The target is the transcriptional regulator SarZ: MIKIEQSIFKTASQIESFLNPEFLEKFGITFTEFLILYKVYKDSDSSVADIQDDIQYKMDSASKKTKKLRDLGLVVKERRKDDERKVCVKITDDGREIVNRVMEYQQRIYNSAEDAFTKEDGETLFLLLQKYRKAFHQYRDTIN

The starting design is an 82-residue minibinder: FFFLLIMLKSLKYLIYANMSPEEAIKYIDIYSSEDDEEENEELKEFLRSGDSPEEIAARLAHASSRLFDTAVDFMDDFKKSQ

Computed backbone of the complex, before any changes:
Amino acid sequence: MIKIEQSIFKTASQIESFLNPEFLEKFGITFTEFLILYKVYKDSDSSVADIQDDIQYKMDSASKKTKKLRDLGLVVKERRKDDERKVCVKITDDGREIVNRVMEYQQRIYNSAEDAFTKEDGETLFLLLQKYRKAFHQYRDTIN
Amino acid sequence: FFFLLIMLKSLKYLIYANMSPEEAIKYIDIYSSEDDEEENEELKEFLRSGDSPEEIAARLAHASSRLFDTAVDFMDDFKKSQ
């Protein structure tokens, strides 16, 4: 159990150390900022509060990152037509282009690694991480 | 692969939610990279926020759950783009 948790942290740190600088160079935003853009891409009615709730644990961080995305022209703020008191964050065409380029980039990384780590391996690992998450929740519930 | 990164981030937050804030800070210091220094400091600042440990854990567990949903969406979109 403990060794699996340490392996999760070490693996994540190693991948982040490799990918985060390259991601920033290629796209001009951090991966965490991209996750905010992606949330807005998936849900056109997202408020800053909804974004904070989905991806961040701290309100100020989401607002700051959303402002950077807006300054870069990747999102805009609009009042909802059915409720002008609500302000939503909407993706722009430039923002959609970033999402598309990220998907293409992920495909290229995947293809370059195919000999060592196939598409099937990636999907299997994803499913095993889902199983681990469920097992962890069940363990926690039994000790309470 | 980015959907795996999101899933790993989700799992880290779930594990943080099940330890004391003080212990979580130790994990951040041990396993963080210099490239993530600002984000790591923001997370440690949250862990020190003065909220009860129960409220901190609830926020982290919620963020973990939302990141998990994002990872699934990202994986699904990646499959569709092939």

The site is broad and mostly helical. The binder's first helix lies against hydrophobic target residues, including Phe9, Phe31, Phe126 and Leu129. Its third helix meets the target's Tyr57 loop, and its fourth reaches target Tyr38 and Arg133. All structures and changes in binding here are computed, with none measured experimentally. Each round mutates the template, the best binder so far.

## Round 1: positions 1, 7, 43 and 78

Phenylalanine 1 changes to methionine, methionine 7 and leucine 43 to isoleucine, and phenylalanine 78 to threonine. Both phenylalanines touch target Tyr110, Met7 touches target Phe126 and Leu129, and Leu43 meets target Tyr57.

Predicted affinity is about the same, so the template stays. Of those contacts only Leu129 remains, while Met1 gains a backbone hydrogen bond to target Gln106. New packing elsewhere may offset the losses.

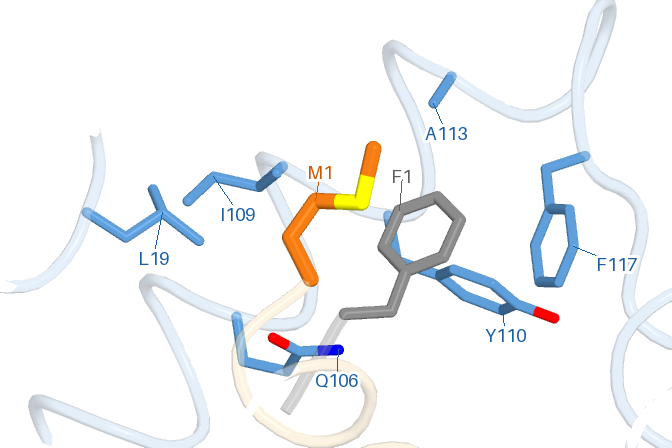
Phenylalanine 1 (gray) to methionine (orange), with target residues including Gln106, Tyr110 and Phe117 in blue. Each close-up shows one of several predicted models, with close polar atoms joined by dashes; the text follows the consensus of the predictions, so the two can differ.

## Round 2: positions 8 and 42

Leucine 8, against target Ala12 and Leu129, changes to lysine. Glutamate 42, bonded to target Ser61 and Lys65, changes to threonine.

The variant is predicted to bind far worse. Lys8 reaches target Ser13 and Glu16 but leaves Leu129, and Thr42 loses both bonds. Binder Leu4 and Leu11 also lose packing, suggesting that a charge disturbs this hydrophobic face.

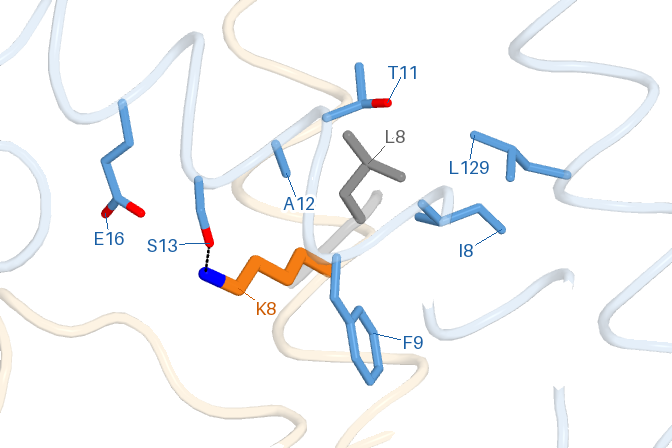
Leucine 8 to lysine, near target Ala12, Glu16 and Leu129.

## Round 3: positions 5 and 68

Leucine 5, touching target Ile15, Glu16 and Phe31, changes to tyrosine. Phenylalanine 68, against target Gln130 and Arg133, changes to leucine.

The modelled interface improves, and both mutations enter the template. Leu68 keeps the same partners. Tyr5 adds packing against target Leu19 and a hydrogen bond to Glu16, so a ring with a polar tip plausibly suits this mixed surface.

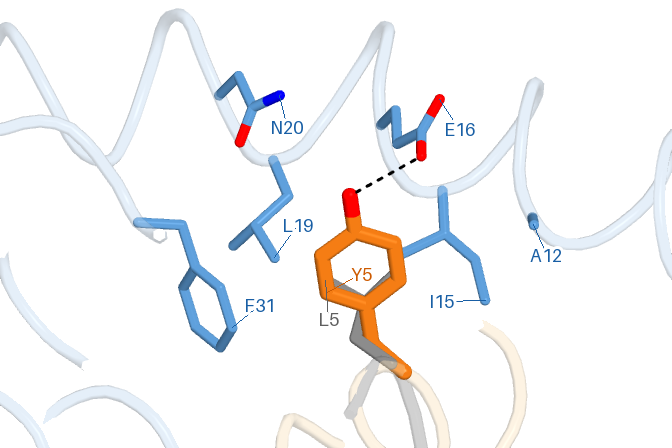
Leucine 5 to tyrosine, near target Glu16, Leu19 and Phe31.

## Round 4: positions 5 and 43

Tyrosine 5, hydrogen-bonded to target Glu16, changes to methionine, and leucine 43, on target Tyr57, to arginine.

This pair underperforms in silico. Met5 retains hydrophobic contacts but loses Glu16, while Arg43 touches Tyr57 without the backbone hydrogen bond. Either missing bond could contribute.

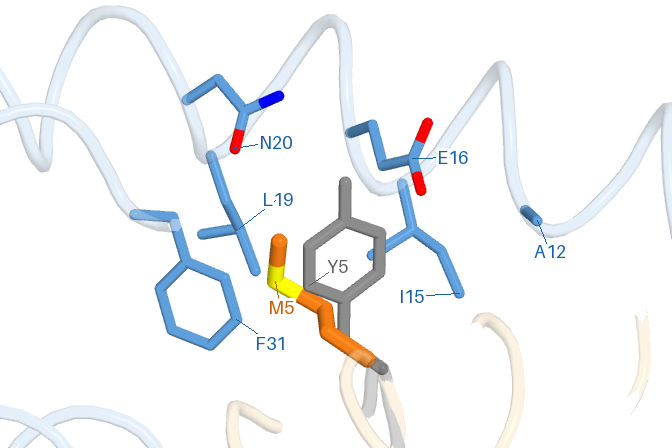
Tyrosine 5 to methionine, beside target Ile15, Glu16 and Leu19.

## Round 5: positions 1, 11, 31 and 78

Phenylalanine 1 changes to tyrosine, leucine 11 to phenylalanine, tyrosine 31 to aspartate, and phenylalanine 78 to alanine. Their target partners include Phe117, Leu129, Lys10 and Tyr110, respectively.

Predicted affinity is much lower. Tyr1 gains contacts, but Phe11 trades target Leu129 for Phe136, Asp31 keeps only target Phe9, and Ala78 scarcely reaches the surface. Lost packing at several sites probably outweighs the gains.

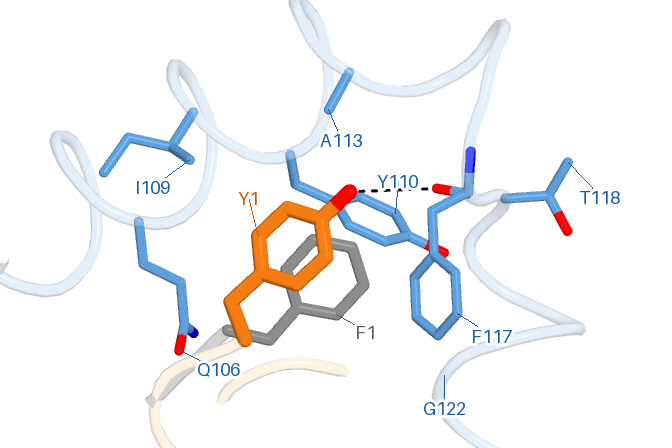
Phenylalanine 1 to tyrosine, near target Tyr110, Ala113 and Phe117.

## Round 6: positions 65 and 66

Serine 65, grazing target Arg133, changes to glutamate. Arginine 66, salt-bridged to target Asp54, changes to glycine.

Predicted binding holds level, and the template stays. Glu65 forms a salt bridge with Arg133 as the bridge to Asp54 disappears, so the effects may cancel.

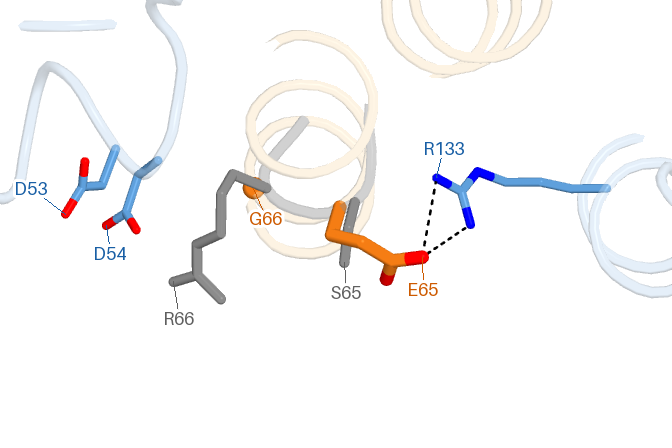
Arginine 66 to glycine and serine 65 to glutamate, with target Asp54 and Arg133.

## Round 7: positions 1 and 27

Phenylalanine 1, on target Tyr110 and Phe117, changes to methionine. Tyrosine 27, against target Met1 and Phe9, changes to tryptophan.

The variant roughly matches the template in silico and is set aside. The new methionine keeps both partners, and Trp27 still covers Phe9. Both positions seem to tolerate another large hydrophobic residue.

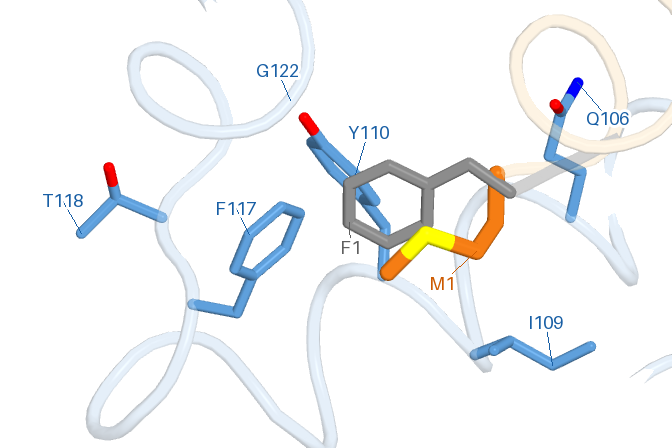
Phenylalanine 1 to methionine, beside target Ile109, Tyr110 and Phe117.

## Round 8: positions 42 and 45

Glutamate 42 changes to leucine and glutamate 45 to alanine. The original acids pair with target Lys65 and Lys58, respectively.

Predicted affinity hardly moves, leaving the template in place. Both salt bridges vanish, perhaps at little cost because water competes for such charges. This points toward Lys8 as the main problem in round 2.

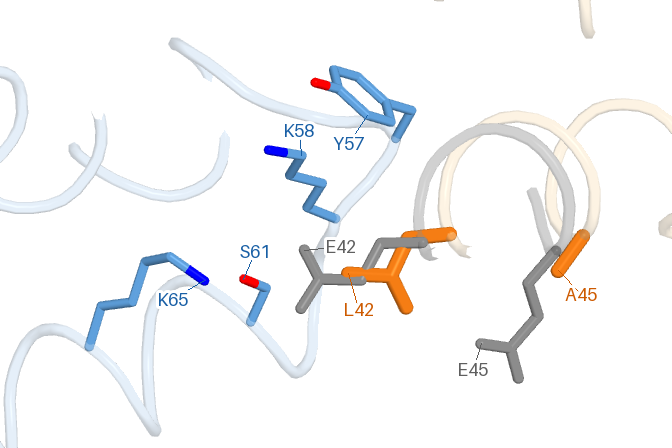
Glutamate 42 to leucine and glutamate 45 to alanine, with target Lys58 and Lys65.

## Round 9: positions 3, 6, 64 and 75

Phenylalanine 3 changes to aspartate, isoleucine 6 to tyrosine, serine 64 to valine, and methionine 75 to phenylalanine. Phe3 and Met75 touch target Phe126, Ile6 touches target Phe31 and Leu35, and Ser64 hydrogen-bonds to target Arg133.

The modelled interface deteriorates sharply. Tyr6 and Phe75 retain their partners, but Asp3 puts a charge against Phe126, and Arg133 loses hydrogen bonds from binder positions 10 and 64. Both effects are plausible costs.

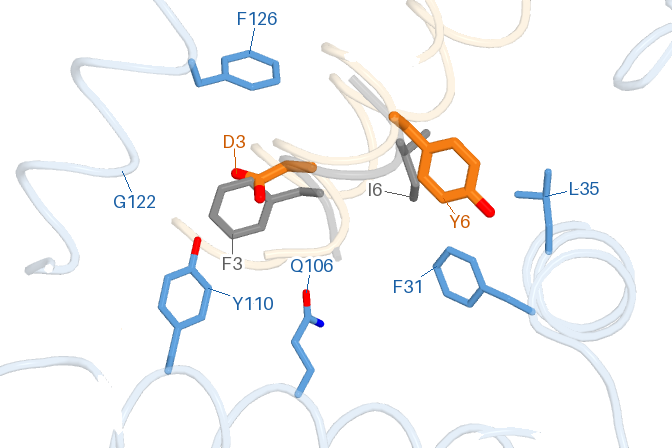
Phenylalanine 3 to aspartate and isoleucine 6 to tyrosine, with target Phe31, Leu35 and Phe126.

## Round 10: positions 3, 9, 65 and 76

Phenylalanine 3, on target Gly122 and Phe126, changes to tyrosine. Lysine 9, grazing target Thr32, changes to arginine, and serine 65, grazing target Arg133, to aspartate. Aspartate 76, without a stable partner, changes to glutamate.

The design is predicted to bind about equally well and is not kept. Tyr3 preserves the packing but loses a backbone hydrogen bond to target Gln106. Arg9 bonds to Thr32 and Asp65 pairs with Arg133, without evident net benefit.

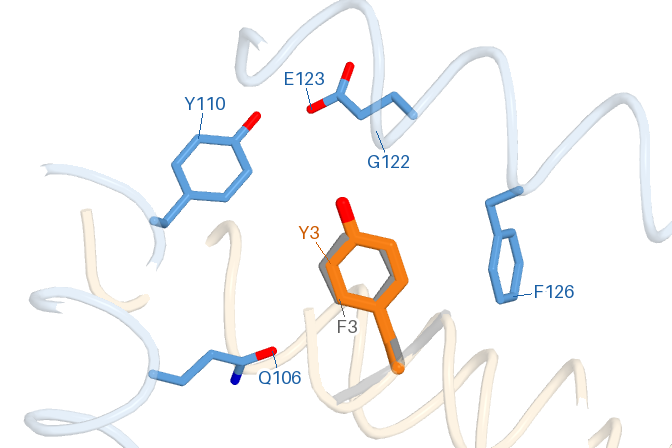
Phenylalanine 3 to tyrosine, near target Gly122 and Phe126.

## Round 11: positions 16 and 61

Tyrosine 16, against target Phe9, changes to asparagine. Alanine 61, just within reach of target Arg133, changes to leucine.

The variant underperforms badly in silico. It cannot be placed reliably on the target, so contacts offer no explanation. Lost aromatic packing and crowding by leucine are both possible.

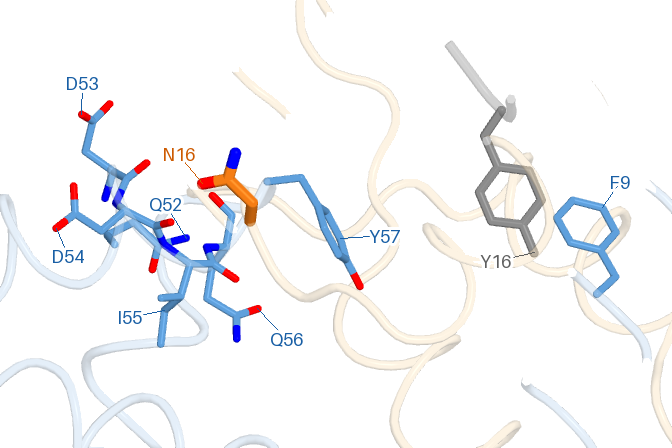
Tyrosine 16 to asparagine, overlaid on the template's pose near target Phe9 and Tyr57.

## Round 12: positions 7 and 11

Methionine 7 changes to leucine and leucine 11 to phenylalanine. Both originally touch target Leu129 and Arg133, among others.

Predicted affinity is lower. Leu7 loses target Gln130 and Arg133, and Phe11 again exchanges target Leu129 for Phe136. Shape appears to matter even among hydrophobic residues, though neither mutation is tested alone.

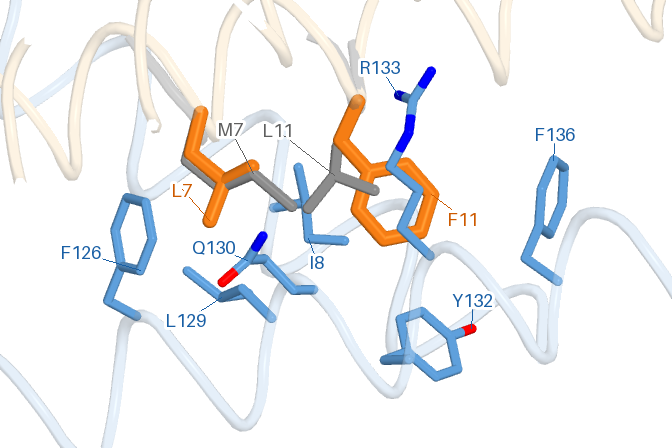
Leucine 11 to phenylalanine and methionine 7 to leucine, with target Leu129, Arg133 and Phe136.

## Round 13: positions 1, 2, 15 and 42

Phenylalanine 1 changes to tryptophan, phenylalanine 2 to glutamate, isoleucine 15 to arginine, and glutamate 42 to tyrosine. Phe2 nestles among target Leu19, Phe23, Phe31 and Tyr105. Phe1, Ile15 and Glu42 meet target Phe117, Phe9 and Lys65, respectively.

Predicted binding is far worse, and no trustworthy bound arrangement emerges. Charges at the hydrophobic positions 2 and 15 are likely culprits, but there are no contacts to confirm this.

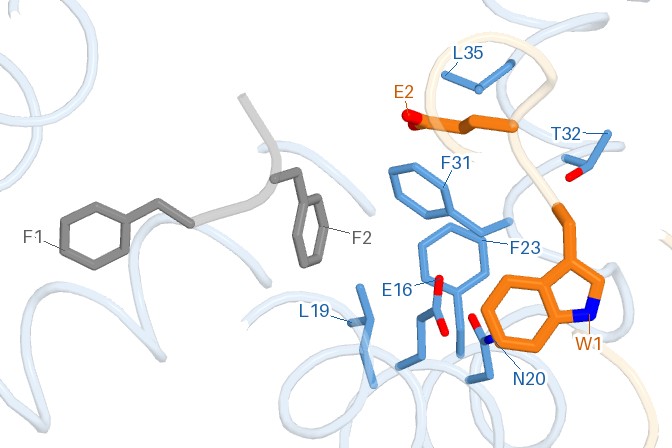
Phenylalanine 2 to glutamate and phenylalanine 1 to tryptophan, overlaid on the template's pose near target Leu19, Phe23 and Phe31.

## Round 14: positions 1, 12, 36 and 65

Phenylalanine 1 changes to methionine, lysine 12 to arginine, aspartate 36 to methionine, and serine 65 to aspartate. Phe1 touches target Tyr110 and Phe117, and Ser65 grazes target Arg133. Lys12 pairs with target Glu16, which also lies close to binder Asp36.

The variant outperforms the template in silico and replaces it. Met1 adds target Gly122, Arg12 keeps the salt bridge, and Asp65 pairs with Arg133. Met36 rests against target Glu16 and Asn20. Removing repulsion at position 36 may help, since Met1 and Asp65 have each appeared without net gain, but no mutation is isolated.

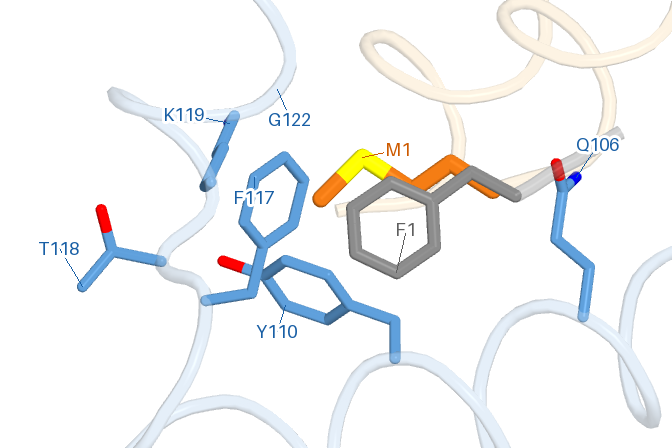
Phenylalanine 1 to methionine, near target Tyr110, Phe117 and Gly122.

## Round 15: positions 8, 31, 45 and 71

Leucine 8 changes to phenylalanine, tyrosine 31 to asparagine, glutamate 45 to serine, and alanine 71 to glutamine. Their target partners include Ala12, Phe9, Lys58 and Phe126, respectively.

The modelled interface deteriorates greatly. Phe8 reaches target Ile15 and Leu129, and Gln71 stays on Phe126, but Asn31 loses its packing and Ser45 the salt bridge. Binder Phe2 also loses target Phe31, so added bulk may displace the first helix.

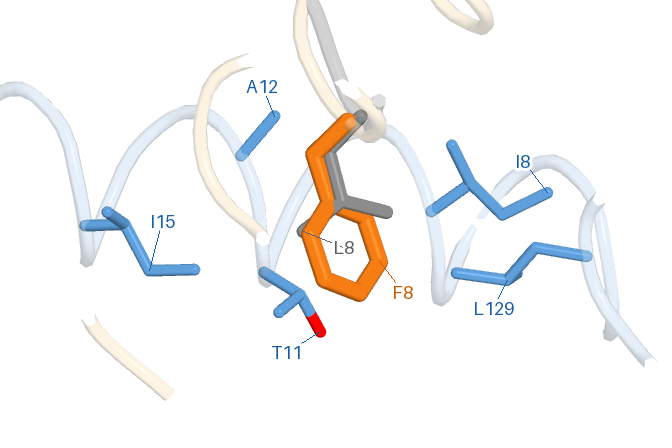
Leucine 8 to phenylalanine, among target Ala12, Ile15 and Leu129.

## Round 16: positions 13, 43, 59 and 64

Tyrosine 13 changes to threonine, leucine 43 to tryptophan, and arginine 59 to serine; all three originally contact target Tyr57. Serine 64, hydrogen-bonded to target Arg133, changes to tyrosine.

Predicted affinity falls steeply. Trp43 shifts to target Gln56 and Met59, Thr13 loses contact, and Ser59 lacks arginine's bonds to the loop backbone. Tyr64 touches Arg133 without hydrogen bonding. Releasing the Tyr57 loop probably contributes.

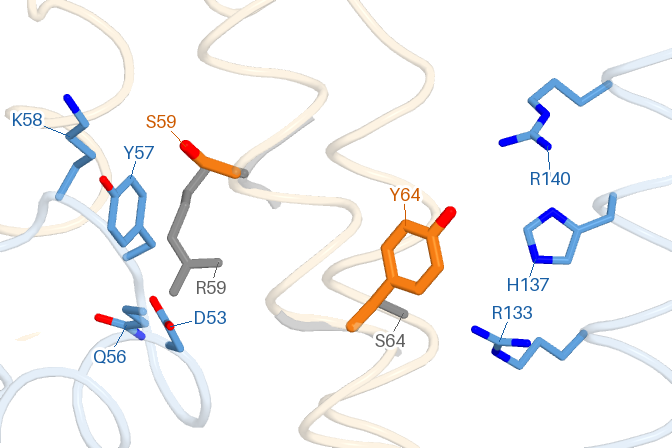
Arginine 59 to serine and serine 64 to tyrosine, with target Tyr57, Arg133 and His137.

## Round 17: positions 68 and 79

Leucine 68, on target Arg133, returns to phenylalanine. Lysine 79, against target Glu123, changes to glutamate.

Predicted binding is essentially unchanged, and the template stays. Phe68 adds target Gln130, while Glu79 brings a like charge near Glu123. Unless these effects cancel, position 68 matters little here, favoring Tyr5 as the source of round 3's gain.

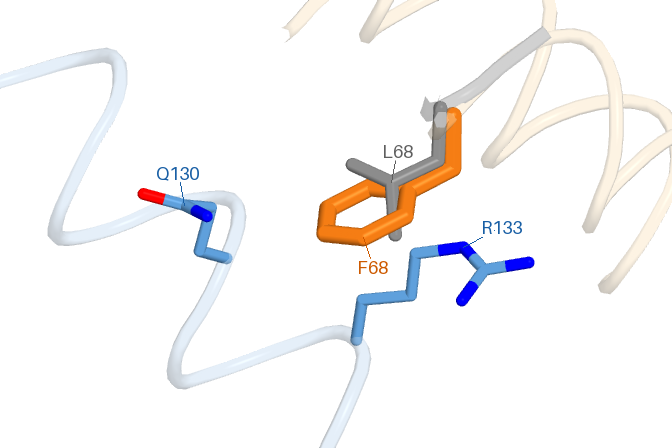
Leucine 68 to phenylalanine, beside target Gln130 and Arg133.

## The resulting design

The best design comes from round 14 and is predicted to bind far better than the start. It carries Met1, Tyr5, Arg12, Met36, Asp65 and Leu68: MFFLYIMLKSLRYLIYANMSPEEAIKYIDIYSSEDMEEENEELKEFLRSGDSPEEIAARLAHASDRLLDTAVDFMDDFKKSQ

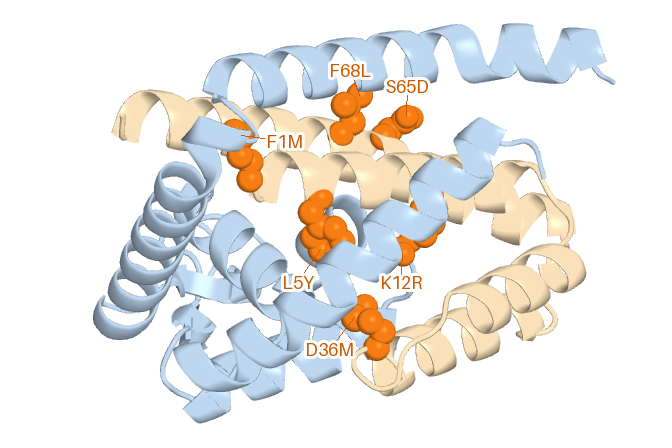
The final complex, with the target pale blue, the binder pale orange and mutated side chains as orange spheres.

The predictions favor a hydrophobic face on the binder's first helix: aromatic residues at 2 and 3, methionine at 7, leucine at 8 and 11, and isoleucine at 15. Around target Glu16, they favor a hydrogen-bonding tyrosine at 5, a positive residue at 12 and possibly a neutral one at 36.

They also favor keeping binder Tyr16 and Tyr31 on target Phe9, binder Tyr13 and Arg59 on the target's Tyr57 loop, and a small polar residue at 64 beside target Arg133. Binder positions 1, 27, 42, 45 and 68 appear more forgiving. Because mutations come in groups, these assignments are inferences. The changes to avoid appear to be adding charge or bulk within the first helix's hydrophobic face, beyond the tyrosine at 5, and shrinking the side chains that hold target Phe9 and Tyr57.